The starting design was an antibody Fv predicted to sit against a loop, its flanking strands and a nearby helix of Enhancer of rudimentary homolog 1 from Schizosaccharomyces. Everything said here about structures and binding comes from computation, not measurement.

Target: MSPPPAESHIILLIQQGSDPKTRIWSDHCSLRSAIEYIVGVYQTNQAVSEKESIDVSRFFNFFDEIYDCVPLVYDRHFRAYIPHEKQWLLHHAQEYLTAARQIP

Starting design: VH: QVQLQQSGPGLVKPSQTLSLTCGISGDSITSRLVAWNWLRQSPSRGLEWLGRTTILNEIVNDYAVSMKSRITINPDTSRNQFSLQLNSVTPEDTAVYYCARASILDSLEFGLVIDVWGRGTLVTVSS VL: QSVLTQPPSASGTPGQRVTISCSGSSSNIGSTDVNWYQQVPGKPPKLLIYYNNDRPSGVSDRFSGSKSGTSASLAISGLQSEDEADYYCEADDVSNNESVFGGGTKLTVL

Computed backbone of the complex, before any changes:
């Protein structure tokens, strides 16, 4: 079993609705892992199979409607977790999906 | 808009300490997600990064591996400046020294990029 | 000597396309973005390209960058006499947490 790739550690804080009881978190060894996680959240919630291509506008609309999503990205220059806006994460998700899966 | 003003002696004797100061105008040394760098340039070695200081939650310094035994960078928030001290200099430390700001240039990206350079100060190490 | 490797010189005639290579390792160019700096004699370096291929305001679209694996390239199309300068590549090195530079390429416009 190989060690994880050398990338920034990311903590995702997600609240799907206005009720604080819907708060969850996850942690990821890379941006790719974090993106694959939010893709999985979308697919499960919207009953989209893993074999279907991702409709980017539906993906964005799903995450626009959740209450909050905050990626905390470790930055070695500051030795701190830097919070980013939801739009930052979705932008990188779109780039990942376009480059890796050749989506429309 | 953002300008970096370097000062310090241009001649230093071998074995002494090289000291330079970089004043910042048009920005604050405590600006979030910014790094304050020192670099140098000589004909024989080209452009070399020496180190940086950042201030977010705490002061964080990083130094080039080749320099870390001799170098100190200190921010001075009250004077909006940062300094370089390089101990035990030799003639091989003769160079033009630059201070520089690095910042994140696109809110949708993550990575510090050197975007502002000082004018440079020639420091000669000679007996 | 320099961590990143560049050819020491390059040349072209006005109107030509010239490329300048930059070779690194998995701990720098292979892991982080590449920036390029232009230095006209007597002046400090100036940011030319960042995040592999982005241009600051005021930099002509004749300048472009690319990256593949552990190597990067700067391309200058429509070469002009004022492009005569030194060009440096730079990347962050994740193993030592430092910025690393190429040795520089002196571009001559013939």
């Amino acid at each position: 079993m190989s060690p994880p790739p050398a990338e920034s550690h990311i903590i995702l804080l997600i609240q799907q609705g206005s009720d604080p009881k819907t708060r969850i978190w996850s942690d990821h060894c890379s941006l790719r892992s974090a993106i694959e996680y939010i893709v999985g959240v979308y697919q499960t919630n919207q009953a989209v199979s893993e074999k279907e291509s991702i409709d980017v506008s539906r993906f964005f609309n799903f995450f626009d409607e959740i209450y909050d999503c905050v990626p905390l990205v470790y930055d070695r220059h500051f030795r701190a977790y830097i919070p980013h806006e939801k739009q930052w994460l979705l932008h990188h998700a779109q780039e990942y999906l376009t480059a890796a899966r050749q989506i429309p | 808009q953002v300008q970096l003003q370097q000062s310090g002696p241009g001649l230093v004797k071998p074995s002494q300490t090289l000291s330079l100061t970089c004043g910042i105008s048009g920005d604050s040394i405590t600006s979030r997600l910014v790094a304050w760098n020192w670099l140098r340039q000589s004909p024989s070695r080209g452009l070399e990064w020496l180190g940086r200081t950042t201030i977010l939650n705490e002061i964080v310094n990083d130094y080039a591996v080749s320099m870390k035994s001799r170098i100190t960078i200190n921010p001075d928030t009250s004077r909006n400046q940062f300094s370089l001290q390089l101990n035990s200099v030799t003639p091989e430390d003769t160079a033009v020294y630059y201070c520089a700001r690095a910042s994140i240039l696109d809110s949708l990206e993550f990575g510090l990029v050197i975007d502002v350079w000082g004018r440079g100060t020639l420091v000669t190490v000679s007996s | 000597q320099s961590v990143l490797t560049q050819p020491p010189s390059a040349s072209g005639t006005p109107g030509q396309r010239v490329t300048i290579s930059c070779s690194g390792s998995s701990s720098n160019i292979g892991s982080t973005d590449v920036n390029w700096y232009q230095q006209v004699p007597g002046k400090p370096p100036k940011l030319l390209i960042y995040y592999n291929n982005d241009r600051p305001s005021g930099v002509s679209d004749r300048f472009s960058g690319s990256k593949s694996g552990t190597s990067a390239s700067l391309a200058i199309s429509g070469l002009q006499s004022e492009d005569e300068a030194d060009y440096y590549c730079e990347a962050d090195d994740v193993s030592n947490n430092e910025s690393v530079f190429g040795g520089g390429t002196k571009l001559t416009v013939l």

Numbering runs sequentially along each chain; binder residues carry VH or VL, and unprefixed residues are the target's. CDR-H1, CDR-H2, CDR-H3 and CDR-L3 surrounded the loop bearing R76, H77 and F78. Framework residue VH D62 formed a salt bridge with R79, and CDR-H3 reached across to the helix at H91 and H92.

The first candidate combined VH R52->T, VH L108->F and VL N97->S. The arginine had rested on H77 near the like charge of R76, the leucine on H91, and the asparagine had hydrogen-bonded to R76. Taken together, the mutations appeared to disfavor predicted binding. No reliable pose emerged, so the cause remained unclear.

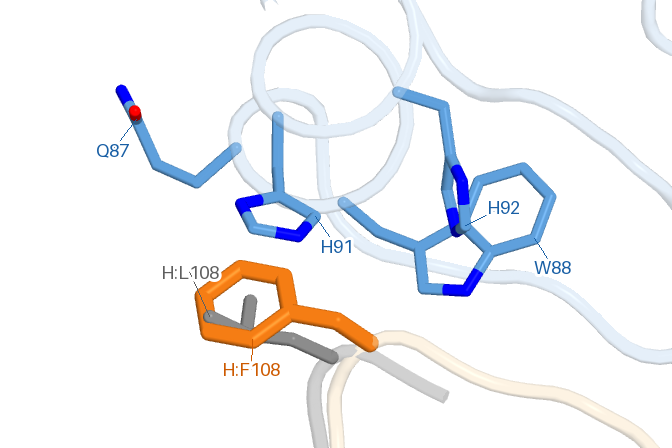
VH L108->F beside Q87, W88, H91 and H92, with the old side chain gray, the new one orange and target residues blue. Throughout, dashed lines are the polar contacts of just the one model drawn; the discussion ignores those that don't recur across predictions.

VH R32->Y altered a CDR-H1 residue with no steady target contact. The binder bearing it was predicted to hold the target better than the parent sequence, and replaced it. The tyrosine grazed I82 and P83, whose nonpolar surfaces plausibly suited a ring better than a charge.

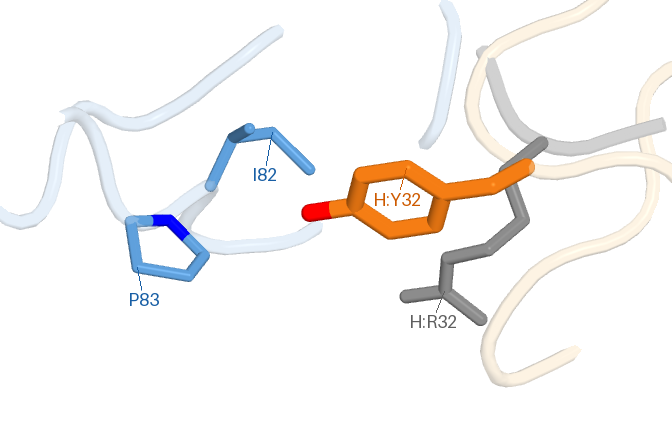
VH R32->Y near I82 and P83.

Next came VH E58->Y, VH L112->S and VL V94->P. The glutamate had no lasting partner, the leucine lay against H77 and F78, and the valine against R76. The set was computed to be very unfavorable for binding, and could not be placed with confidence. Serine may have left the two target rings poorly covered, although proline could also have distorted CDR-L3.

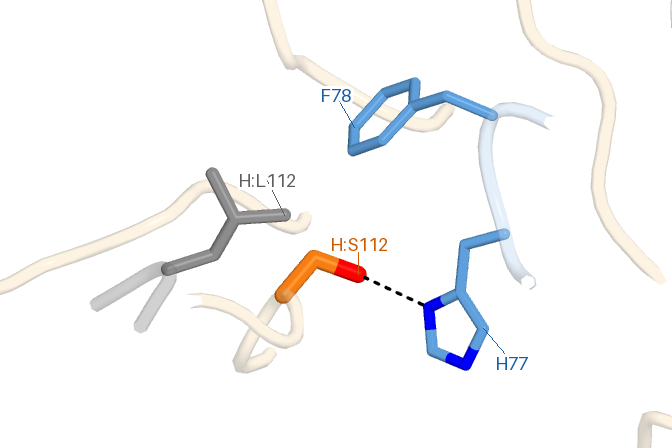
VH L112->S beside H77 and F78.

Another candidate carried VH L108->Y, VH F110->L and VL D92->E. In the current parent, the leucine met Q87 and H91, the phenylalanine P4 and W88, and the aspartate bonded to R76 and H77. For this variant, binding was expected to be stronger, and it became the parent sequence. VH Y108 lay against W88 and H91, with backbone hydrogen bonds to W88 and H92, while VH L110 settled against V73 and W88. VL E92 kept the aspartate's bonds and also leaned on H77, though VL V94 left R76. Closer fitting around W88 was a plausible reason, but no mutation was isolated.

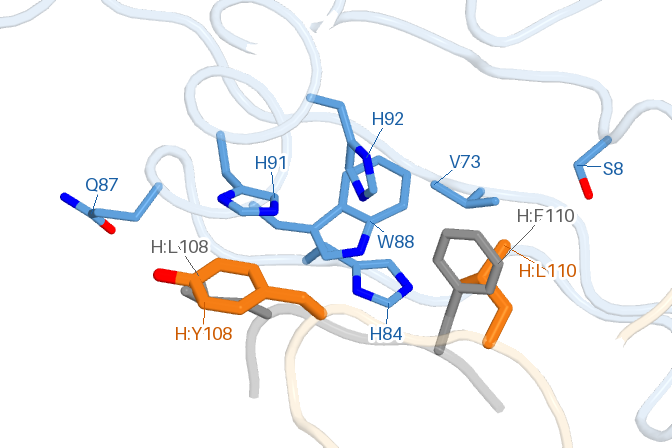
VH F110->L and VH L108->Y among S8, V73, H84, Q87, W88, H91 and H92.

VH T54->E and VH L112->F changed two residues that touched F78; the threonine also hydrogen-bonded to the H77 backbone, and the leucine contacted H77. The predicted result was a large affinity loss. The model found no dependable arrangement, perhaps because the larger side chains crowded the loop.

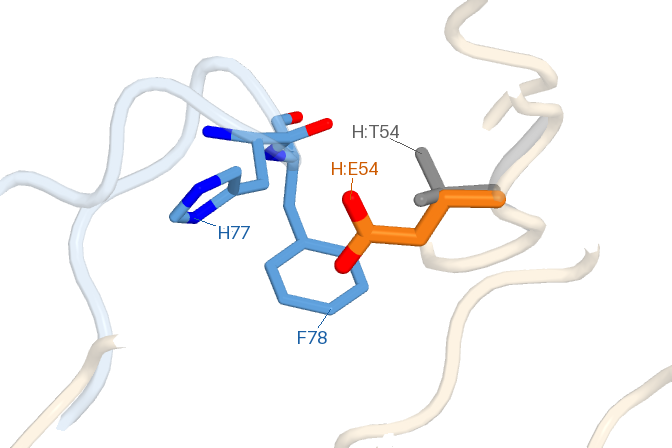
VH T54->E beside H77 and F78, with the variant laid onto the earlier design's pose.

Consider VH L33->V with VH Y108->Q, replacing a leucine against F78 and I82 and the tyrosine against W88 and H91. The pair tended to worsen modelled binding. Valine kept its neighbors, but glutamine retained only H91, without the backbone hydrogen bonds. The salt bridges to R76 and R79 also disappeared, and new contacts from VH L110 to H84 and VL V94 to R76 evidently did not compensate.

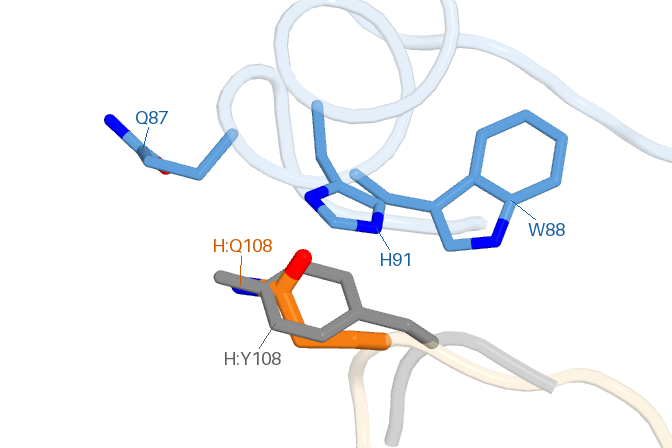
VH Y108->Q beside Q87, W88 and H91.

VH S107->G, VH L110->K and VL N97->D replaced a serine skimming W88, the leucine against V73 and W88, and the asparagine bonded to R76. Together they appeared to disfavor predicted binding strongly. Aspartate gained a salt bridge with R76 and glycine brushed H84, but lysine found no steady partner. The pose shifted, VH V60 left F78, and VH Y108 lost H91 and its hydrogen bond to W88. A charge probably suited the nonpolar patch at V73 poorly.

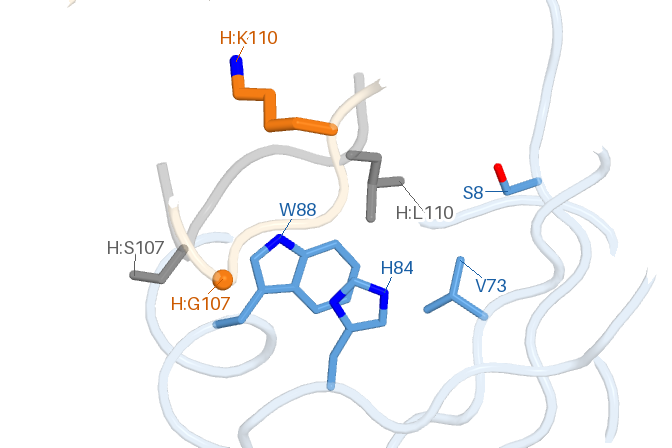
VH L110->K and VH S107->G near S8, V73, H84 and W88.

VH I104->R and VH S107->K changed CDR-H3 residues of which only the serine touched the target, lightly, at W88. The binder bearing both was predicted to adhere better than the parent sequence and took its place. Arginine just reached H84, and lysine just reached W88. Such faint contacts explained little, though positive charge near the target's E85 may have helped.

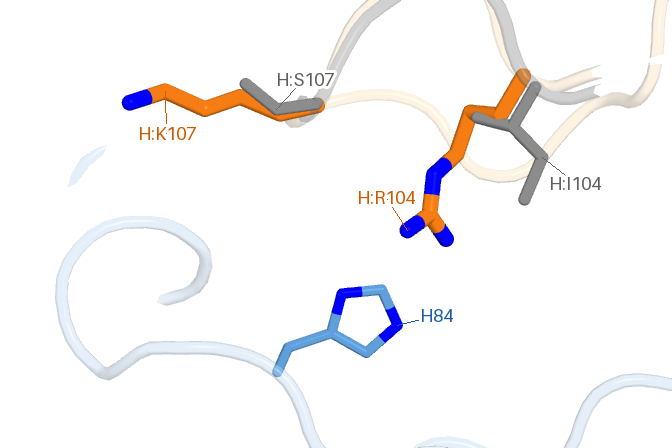
VH S107->K and VH I104->R near H84.

The following candidate joined VH Y32->E, VH R104->W and VL N97->Y. The tyrosine had grazed I82 and P83, the arginine H84, and the asparagine now simply rested on R76. The combination was modelled as very unfavorable for binding. Glutamate made no steady contact, tryptophan pressed against I82 and H84, and the new tyrosine stayed on R76. VH Y108 lost its hydrogen bond to W88 and VH L110 left V73, suggesting that added bulk had displaced CDR-H3.

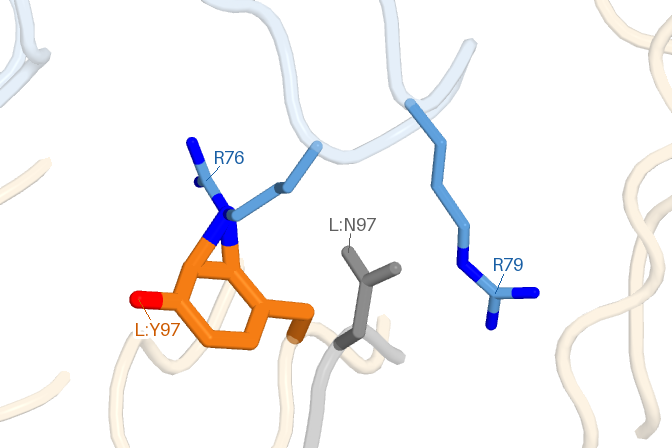
VL N97->Y beside R76 and R79.

VH K107->L exchanged the lysine at the edge of W88. For this variant, binding was expected to be weaker than the parent's. Leucine touched W88 just as lightly, so contacts did not explain the difference; this peripheral position may have preferred a polar, charged group.

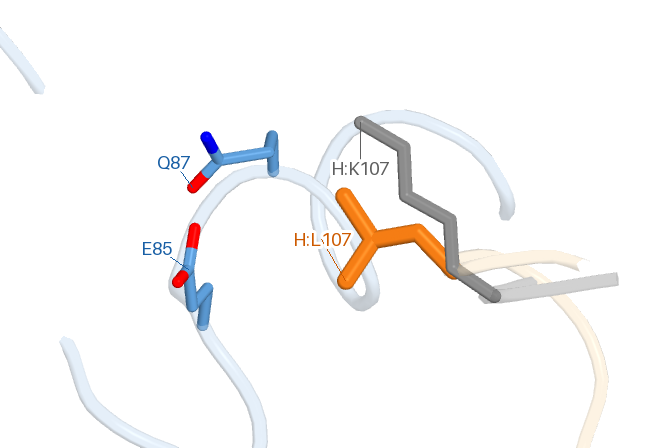
VH K107->L near E85 and Q87.

VH K107->S, VH L110->I and VL E92->D altered that same lysine, the leucine against V73 and W88, and the glutamate that now engaged only H77. The prediction was an affinity loss. Serine still skimmed W88, and aspartate hydrogen-bonded to H77 and restored the R76 salt bridge. Isoleucine kept W88 but missed V73, so its earlier branching may have contributed, as may the missing lysine.

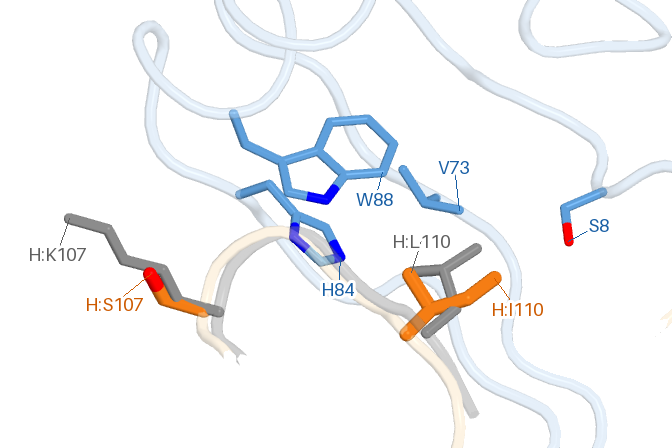
VH L110->I and VH K107->S near S8, V73, H84 and W88.

Consider VH R104->D, which reversed the charge of the residue brushing H84. It tended to worsen computed binding. Aspartate had no steady contact, suggesting that arginine's reach, charge or both mattered.

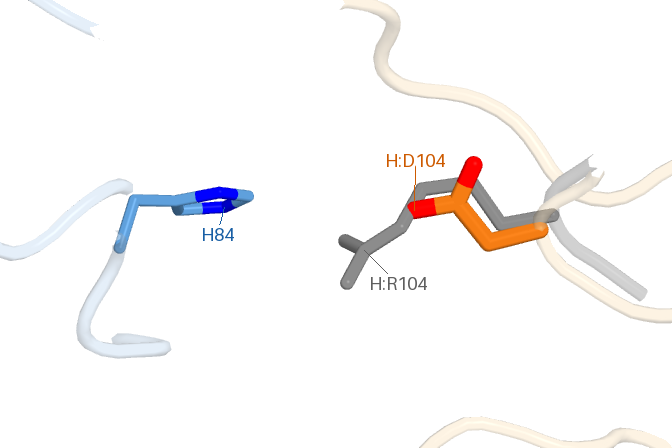
VH R104->D near H84.

VH Y32->F, VH L33->F and VH K107->R replaced the tyrosine near I82 and P83, the leucine against F78 and I82, and the lysine near W88. As a group, they appeared to disfavor predicted binding. VH F32 made no steady contact, VH F33 kept I82 but lost F78, and arginine grazed E85 and W88. Preserving positive charge was not enough, possibly because the ring at VH 33 fitted less well than leucine.

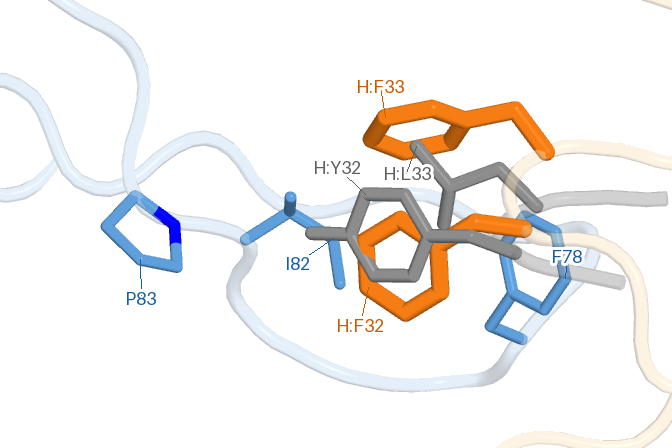
VH L33->F and VH Y32->F beside F78, I82 and P83.

VH L112->H and VL E92->H changed two neighbors of H77, the leucine also covering F78. The binder bearing them was predicted to hold less well than the parent sequence. VH H112 kept both contacts and hydrogen-bonded to D75, and VH N61 gained a backbone hydrogen bond to R79. However, VL H92 only brushed H77, and VL N97 left R76. The loosened VL grip may have outweighed the new bonds.

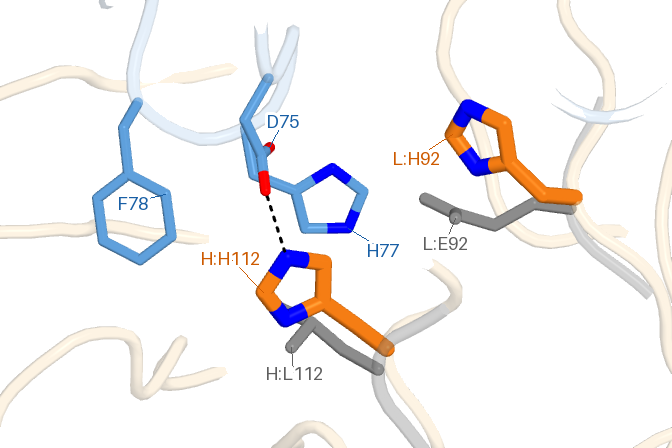
VH L112->H and VL E92->H beside D75, H77 and F78.

VH Y32->F was also paired with VH L56->T, changing the tyrosine near I82 and P83 and a CDR-H2 leucine against F78. The pair was computed to be unfavorable for binding. Phenylalanine rested on I82, threonine still met F78, and VH R104 gained a hydrogen bond to H84. The contacts gave no clear explanation, though threonine offered less nonpolar surface and phenylalanine lacked the hydroxyl.

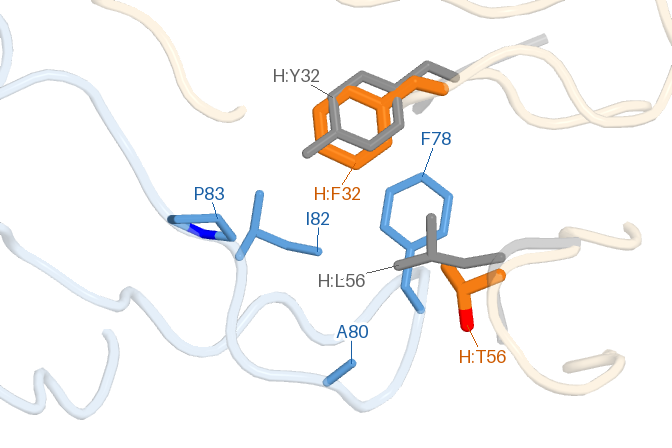
VH L56->T and VH Y32->F beside F78, A80, I82 and P83.

The best design carried VH R32->Y, VH I104->R, VH S107->K, VH L108->Y, VH F110->L and VL D92->E. It was predicted to bind far better than the start, with moderate confidence in its interface.

Final design: VH: QVQLQQSGPGLVKPSQTLSLTCGISGDSITSYLVAWNWLRQSPSRGLEWLGRTTILNEIVNDYAVSMKSRITINPDTSRNQFSLQLNSVTPEDTAVYYCARASRLDKYELGLVIDVWGRGTLVTVSS VL: QSVLTQPPSASGTPGQRVTISCSGSSSNIGSTDVNWYQQVPGKPPKLLIYYNNDRPSGVSDRFSGSKSGTSASLAISGLQSEDEADYYCEAEDVSNNESVFGGGTKLTVL

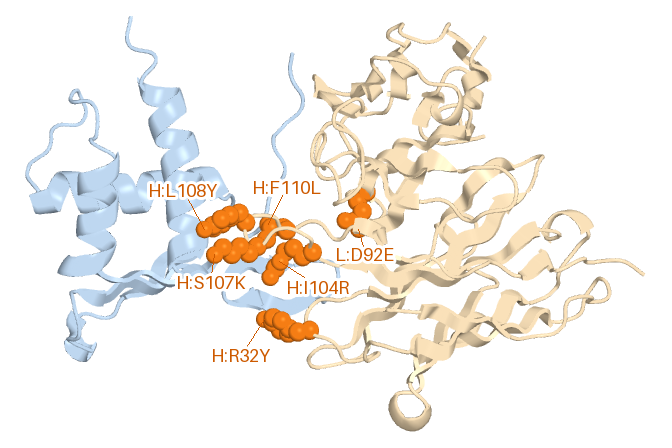
The final complex, with the target pale blue, the binder pale orange and side chains that differ from the start as orange spheres.

The predictions favored a nonpolar collar around F78, formed by VH L33, VH L56, VH V60 and VH L112, with VH T54 bonded to the H77 backbone. Around W88, they favored tyrosine at VH 108 and a leucine at VH 110 that also reached V73. Acidic VH D62 and VL E92 complemented R79 and H77, respectively, and VL N97 rested on R76. At the rim, tyrosine at VH 32, arginine at VH 104 and lysine at VH 107 were preferred despite their light contacts.

The predictions argued against acid at VH 104 and leucine at VH 107, each tested alone. Less certainly, since those mutations came in groups, they discouraged resizing the residues around F78 or putting charge at VH 110. An added salt bridge or hydrogen bond did not rescue predicted binding in candidates that gave up contacts elsewhere.